Substitutions in a minibinder against a VapC family toxin

The starting design was a helical minibinder of 64 residues, modelled against a type II toxin-antitoxin system VapC family toxin from Imperialibacter. All structures and binding effects described here were evaluated by computation, and none was measured.

Target sequence: MNGNDLFVDTNIVLYFLKGDPEVVEMIADKNLTISFVTELELLSFPGIDNESETAIRTLLENCRITSINKEIKDVTIAFRKNSRQKLPDSIIAASAFCHKLPLVTADRQFLAVDEVEVIFYEL

Starting binder sequence: MEKFYYFKLWVLRRFVKKVAKANGINLSEGLKVARKYFKENPEEFSKYKYKILKKAFEIVEKLQ

Backbone model:
């Protein structure tokens, strides 16, 4: 079901766009899923130039973008009760959990979320 | 290396996968079909929505 699908956080998307070799190799044959939080972060970066905005918008057209729903809200609340994660990060973790996808991240805070299968990347 | 080089190739790979699936062919044959379609339809690929994909095709043409 999800052998070719990866959930990625915002920084992994940025590393991919920059051409990080390890991220590129991991993602090359995968379908990408992101949270709406990542969409907001990517599109709200101040001072973004036209070329970068075109690349981001094209990436968003090629990703599955998860929205908020009751299940994700409930899991987000539970995750925050168990840790000091910032709200956007808890939504990302909860979304990956609810969609049963591994989460690719370079942020070690997610390793503490035992419920989520984390693919950790040291850059 | 040009900006967004690998991302452009990733976008092209996804387009080729769609072409291959639509035609019941493998990715290698899908790429041949996609390149032919790109060359035959310059007006379509001048549209803004294909800006990244067009650049990806241009990369592939240089690698021949």
């Amino acid at each position: 079901m999800n052998g070719n699908d990866l959930f990625v956080d915002t920084n992994i998307v940025l590393y991919f766009l920059k051409g990080d070799p390890e991220v590129v190799e991991m993602i090359a044959d995968k379908n990408l899923t992101i949270s709406f939080v990542t969409e907001l972060e990517l599109l709200s970066f101040p001072g973004i130039d036209n070329e970068s905005e075109t690349a981001i918008r094209t990436l968003l057209e090629n990703c599955r973008i998860t929205s908020i729903n009751k299940e994700i809200k409930d899991v987000t609340i539970a995750f925050r009760k168990n840790s000091r994660q910032k709200l956007p990060d808890s939504i990302i973790a909860a979304s990956a959990f609810c969609h049963k996808l591994p989460l690719v991240t370079a942020d070690r805070q997610f390793l503490a979320v035992d419920e989520v299968e984390v693919i950790f990347y040291e850059l | 290396m040009e900006k967004f080089y690998y991302f452009k190739l990733w976008v092209l790979r996804r387009f080729v996968k769609k072409v291959a699936k639509a035609n019941g062919i493998n990715l290698s044959e899908g790429l041949k079909v996609a390149r032919k379609y790109f060359k035959e339809n310059p007006e379509e690929f001048s549209k803004y929505k294909y800006k990244i994909l067009k650049k990806a095709f241009e990369i592939v043409e240089k690698l021949q």

The binder met the target with its opening loop and its first and third helices. In the loop, K3 formed a salt bridge with target D49 and a hydrogen bond with S52, while F4 lay against target L17, E51, S52 and A55. Along the first helix, Y6 rested on target V24, F7 and W10 covered a largely nonpolar surface around target F16, and V11 touched target T58. Further on, R13 paired with target D29, and R14 hydrogen-bonded to target N31 and N62. From the third helix, Y48, K51 and I52 gathered around target T54. Each mutant was built on the best design so far, called the reference, and compared with it.

The binder was altered by K3P. Its predicted grip on the target was thereby loosened. The loop lysine had held target D49 by a salt bridge and S52 by a hydrogen bond, whereas proline only leaned against target E51. Proline has neither a charge nor a hydrogen bond donor, which probably left it poorly suited to this acidic patch. The starting design remained the reference.

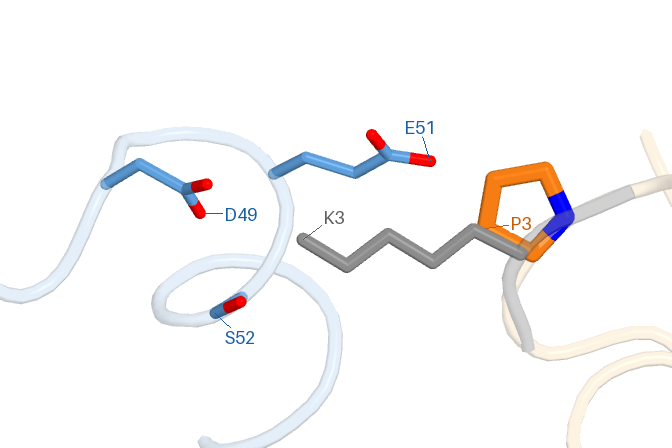
K3P beside target D49, E51 and S52, with the old side chain in gray, the new one in orange and target residues in blue. Only one of the repeated predictions is pictured each time, with dashes for its possible hydrogen bonds; the discussion ignores those that don't recur across predictions.

The W10L and I52W mutant was predicted to bind far less tightly than the reference. W10 in the first helix had spanned target F16, A28, L32 and N62, and I52 in the third had lain against target T54, A55 and T58. The mutant could not be placed reliably on the target. A lost ring at one site or added bulk at the other could have been responsible, and neither was kept.

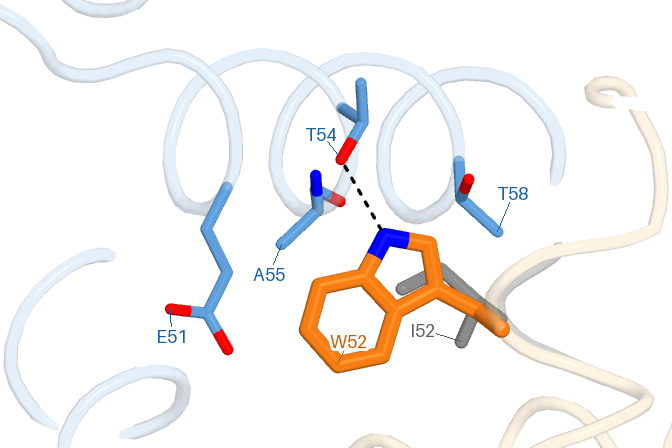
I52W with target E51, T54, A55 and T58.

For F4L with I52S, predicted binding was much lower. Binder F4 and I52 had both reached target A55, one from the loop and one from the third helix. No trustworthy bound arrangement emerged, so the new contacts were unknown. Both substitutions removed nonpolar surface, a plausible cost that could not be divided between them.

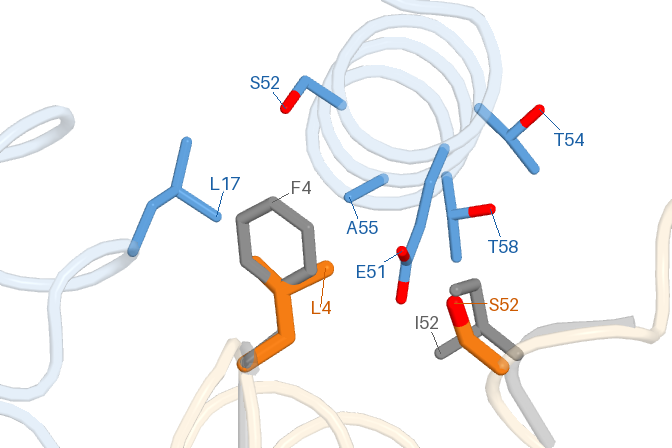
F4L and I52S with target L17, E51, S52, T54, A55 and T58.

The first helix was altered by V11A and R14H. The predicted grip was greatly loosened. Binder V11 had touched target T58, and R14 had hydrogen-bonded to N31 and to both the side chain and backbone of N62. Histidine is shorter than arginine and mostly uncharged, and alanine offers less surface than valine, but the mutant's position was too uncertain to show which mattered.

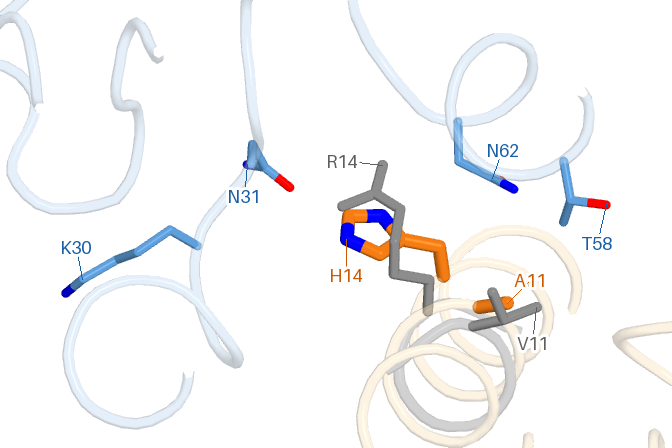
R14H and V11A with target K30, N31, T58 and N62.

The F7N and K55R mutant was predicted to bind much more weakly than the reference. Binder F7 had sat among target F16, L17, A55, T58 and L59, while K55 in the third helix only grazed target E51. Again there was no dependable model of the complex. A polar amide facing that greasy patch seemed the likelier problem, although the pairing left this unproven.

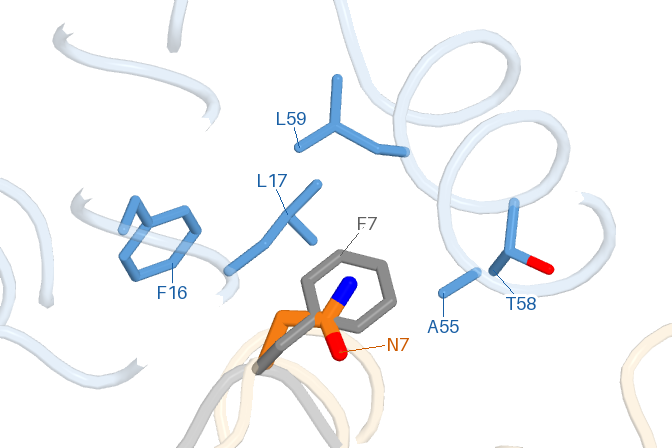
F7N laid onto the earlier design's pose, with target F16, L17, A55, T58 and L59.

For K55D, predicted binding was higher. The lysine had only brushed target E51, and the aspartate made no lasting contact with the target. Elsewhere, binder Y48 gained a hydrogen bond to the backbone of target N50. The local contacts did not explain the gain, since a negative charge near a glutamate would not usually help, so the effect may have been indirect. This mutant became the reference.

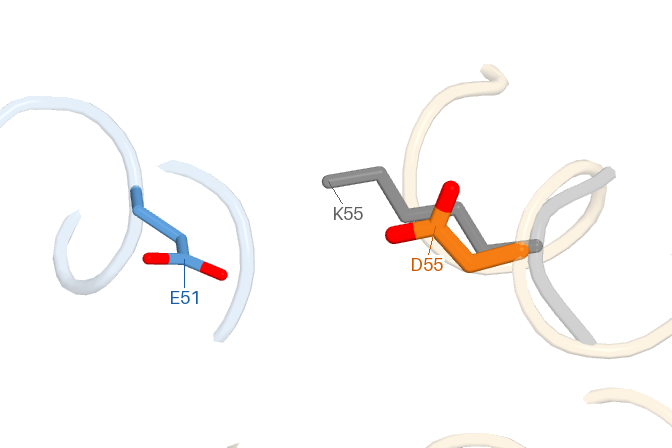
K55D near target E51.

The binder was next altered by V11A and R13M, which loosened its predicted grip. Alanine scarcely reached target T58. Methionine gave up the arginine's salt bridge with target D29 and its hydrogen bond to the A28 backbone. Binder W10 took up a bond to that backbone and K8 paired with target E51, but W10 lost target L32, R14 lost target N31, and D55 came near the like charge of E51. The losses apparently outweighed the gains, and the K55D design stayed.

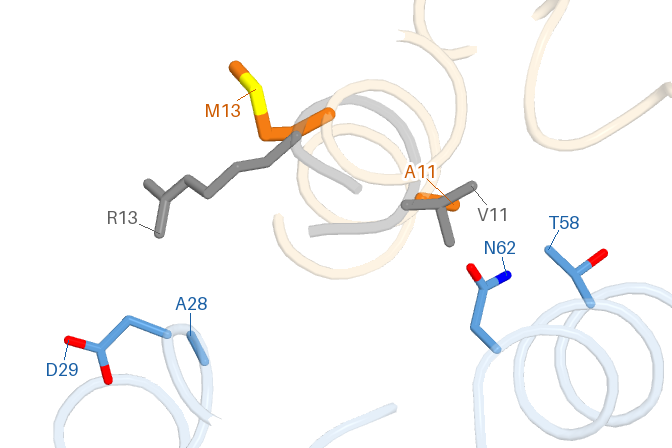
V11A and R13M with target A28, D29, T58 and N62.

The K8E and W10Y mutant was expected to bind far less tightly than the reference. Binder K8, in the first helix, had been just within reach of target E51, where a glutamate might be repelled. Tyrosine kept an aromatic ring at position 10 but offered less nonpolar area for the surface from target F16 to L32. Both explanations remained conjecture, because the mutant found no well-defined place on the target.

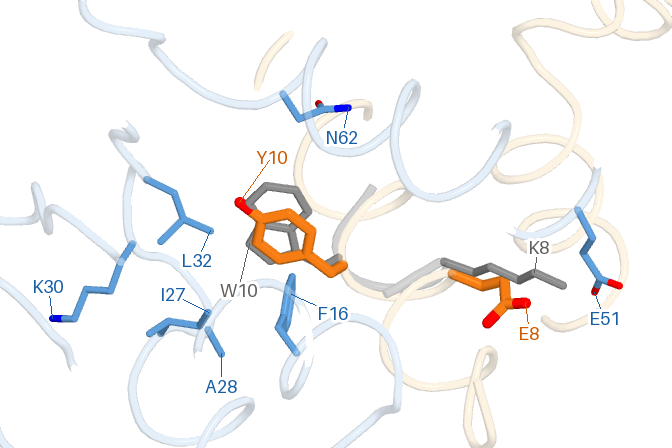
W10Y and K8E with target F16, I27, A28, K30, L32, E51 and N62.

For R14K with K18L, predicted binding was lower. The new lysine still hydrogen-bonded to target N31 and reached the K30 backbone, but it lost the arginine's hold on N62. Binder position 18, further along the first helix, stayed clear of the target with either residue, and binder K3 lost its bond to target S52. The pattern suggested that arginine's broad, branched tip served this site better than charge alone.

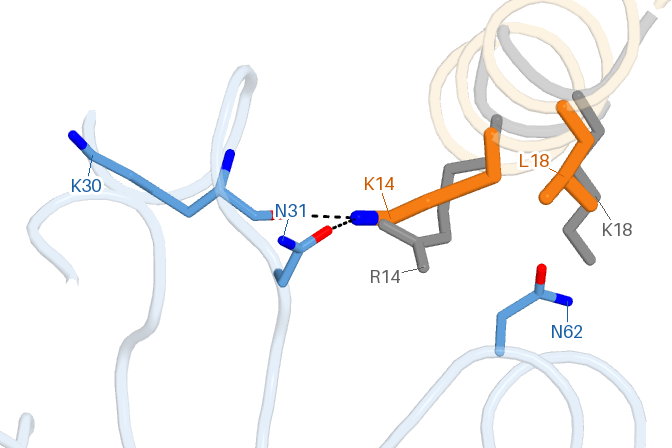
R14K and K18L with target K30, N31 and N62.

The binder was altered by F7S alone. Its predicted grip was sharply loosened. Serine kept contact with target F16 but no longer reached L17, A55, T58 or L59. Binder W10 picked up target L59, and both W10 and R14 bonded to the target K30 backbone, while the bonds from K3 to target S52 and from R14 to target N62 were lost. A small polar residue evidently could not fill this hydrophobic site.

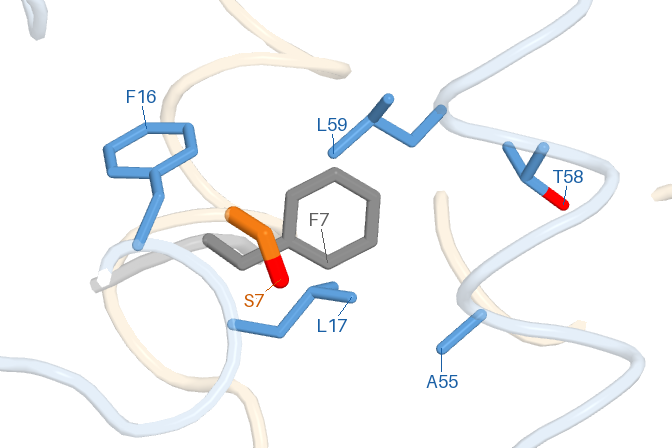
F7S with target F16, L17, A55, T58 and L59.

The Y6W and V11K mutant was predicted to bind much less tightly than the reference. Tryptophan extended beyond target V24 to F16 and A28, and lysine still lay against target T58. Binder K8 also gained a salt bridge with target E51. However, W10 lost target L32, R13 lost the target A28 backbone and R14 lost target N31. The larger side chains may have shifted the first helix, so that added contact came at their neighbours' expense.

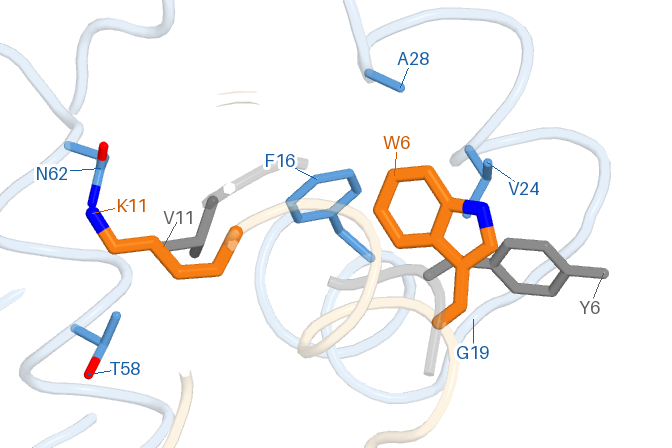
Y6W and V11K with target F16, G19, V24, A28, T58 and N62.

For F4P with R13K, predicted binding was far lower. Lysine preserved the salt bridge with target D29, though not the bond to the A28 backbone, which passed to binder W10. Proline merely skimmed target L17 and K18, abandoning the phenylalanine's contacts with E51, S52 and A55. The adjacent binder K3 lost both target D49 and S52. A disturbed opening loop looked like the main cost, although F4P was not tested alone.

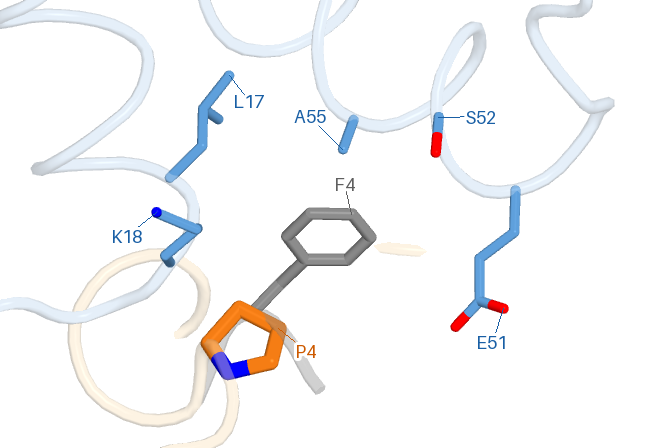
F4P with target L17, K18, E51, S52 and A55.

The binder was altered by F7L and R35K. Its predicted grip was thereby tightened. Leucine kept target L17, A55 and L59 while giving up F16 and T58, and position 35 in the second helix stayed away from the target. Binder W10 gained target L59, K3 settled against target E51, and S46 bonded to target E61, although K3, R13 and Y48 each lost a hydrogen bond. Leucine seemed to preserve the essential nonpolar contact, but neither substitution could be credited separately. Both entered the reference.

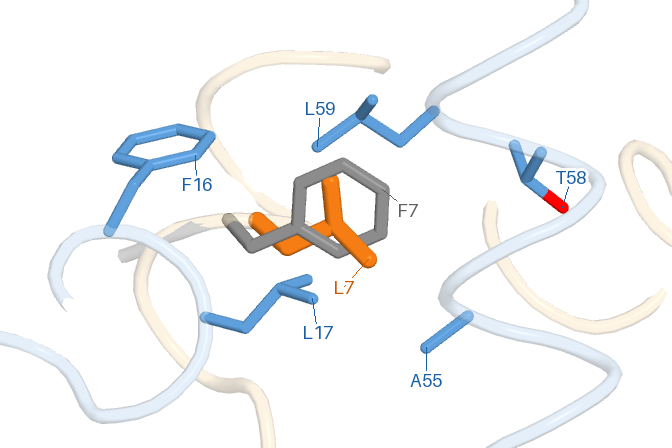
F7L with target F16, L17, A55, T58 and L59.

The W10L mutant was predicted to bind far more weakly than this reference. Tryptophan had bridged target F16, A28, L32, L59 and N62, and with leucine the binder could no longer be positioned with any certainty. Here the substitution stood alone. Since leucine is also hydrophobic, the result suggested that the site needed the breadth and shape of the indole ring.

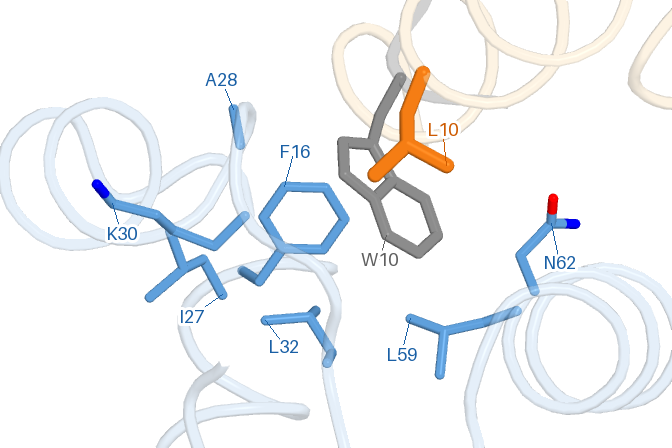
W10L with target F16, I27, A28, K30, L32, L59 and N62.

For Y6L, predicted binding was much lower. Leucine touched target G19 and V24, just as tyrosine did in the reference, so the local contacts did not account for the drop. Elsewhere, binder F4 lost target L17, K3 slipped from target E51 and S46 lost target E61, while L7, Y48 and I52 gained contacts. The tyrosine may have helped set how the binder sat, and it was retained.

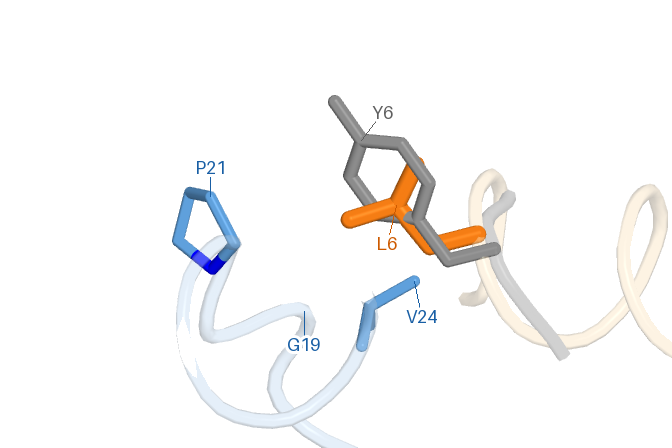
Y6L with target G19, P21 and V24.

The binder was altered by K3R and K49S, which tightened its predicted grip. Arginine kept the salt bridge with target D49, added one with E51 and restored the hydrogen bond to S52. In the third helix, binder K49 had rested against target T58, whereas S49 hydrogen-bonded to it through its own backbone. Binder W10 lost target L59. Arginine's ability to engage neighbouring acids offered a plausible explanation, though the serine may have contributed. The pair was carried into the reference.

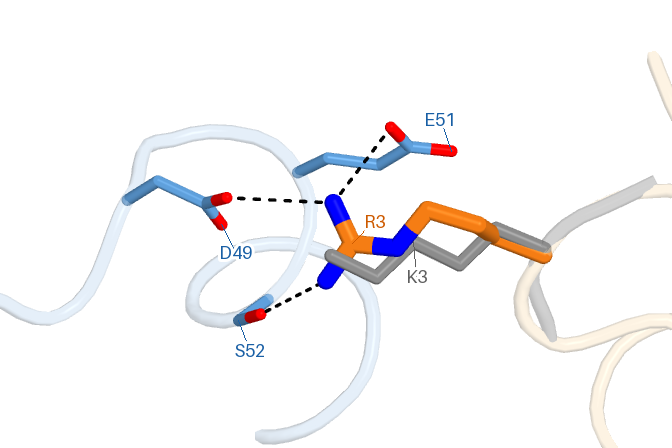
K3R with target D49, E51 and S52.

The V11Q and K51N mutant was expected to bind far less tightly than the reference. Glutamine still touched target T58, but asparagine in the third helix lost the lysine's contact with target T54. Binder Y48 also left T54, R14 lost a hydrogen bond to target N62, and S46 lost target E61. New bonds from binder K18 to target N62 and from K47 to target T58 apparently did not compensate, and the responsible substitution could not be singled out.

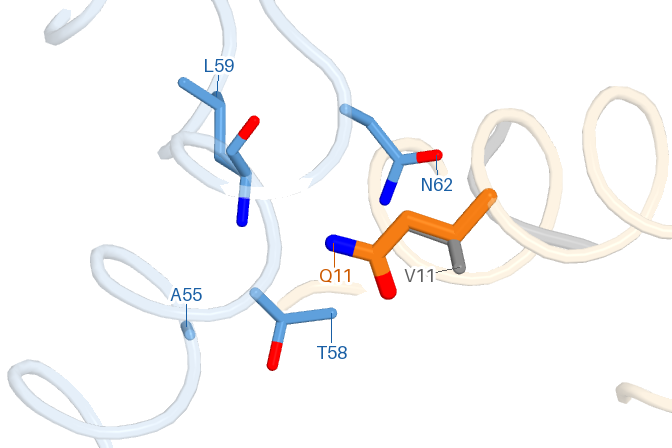
V11Q with target A55, T58, L59 and N62.

For Y6L with L7E, predicted binding was far lower. Leucine at position 6 touched target G19 and V24, while glutamate kept only target A55 and lost L17 and L59. Binder R14 traded a bond to target N62 for the K30 backbone, and S49 switched from target T58 to E61. A carboxylate would be expected to suit the nonpolar patch poorly, but Y6L had already been costly alone, so the glutamate's share was unclear.

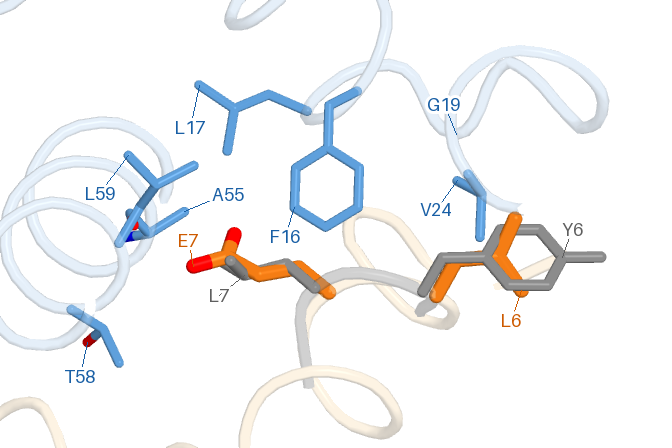
L7E and Y6L with target F16, L17, G19, V24, A55, T58 and L59.

The binder was altered by L7F. Its predicted grip stayed about as it was. Phenylalanine kept target L17, A55 and L59 and regained F16 and T58, yet the wider contact brought no clear benefit. Either hydrophobic residue therefore appeared adequate in this background, which cautioned against crediting the earlier gain to leucine alone. The reference kept L7.

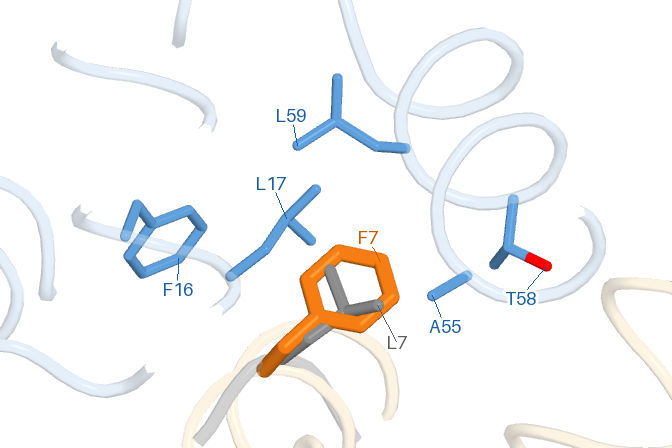
L7F with target F16, L17, A55, T58 and L59.

The best design carried K3R, F7L, R35K, K49S and K55D. It was predicted to bind far better than the starting design, and its interface was modelled with confidence.

Final binder sequence: MERFYYLKLWVLRRFVKKVAKANGINLSEGLKVAKKYFKENPEEFSKYSYKILKDAFEIVEKLQ

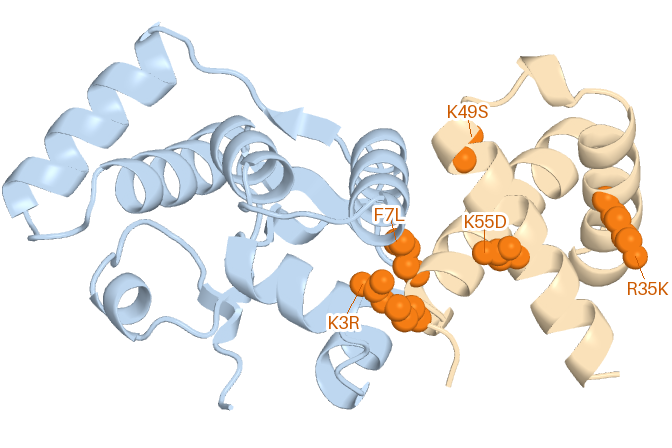
The final complex, with the target in pale blue, the binder in pale orange and side chains that differ from the start as orange spheres.

Taken together, the predictions favored a hydrophobic centre with polar contacts at either end. The clearest preferences, from single substitutions, were tryptophan at binder position 10 across target F16, A28 and L32, leucine or phenylalanine at position 7 against target L17, A55 and L59, and tyrosine at position 6 over target V24. At position 3, the best design used arginine to engage target D49, E51 and S52.

Paired substitutions gave less direct support for keeping binder F4 beside target L17 and A55, R14 at target N31 and N62, and V11, K51 and I52 along the target helix bearing T54 and T58. In the final model, binder S46, Y48 and S49 added hydrogen bonds along that helix, and binder K17 supplied the salt bridge to target D29. Aspartate was favored over lysine at binder position 55, for reasons the contacts left open. The predictions argued against proline in the opening loop, small polar or charged residues at position 7, and leucine in place of the rings at positions 6 and 10.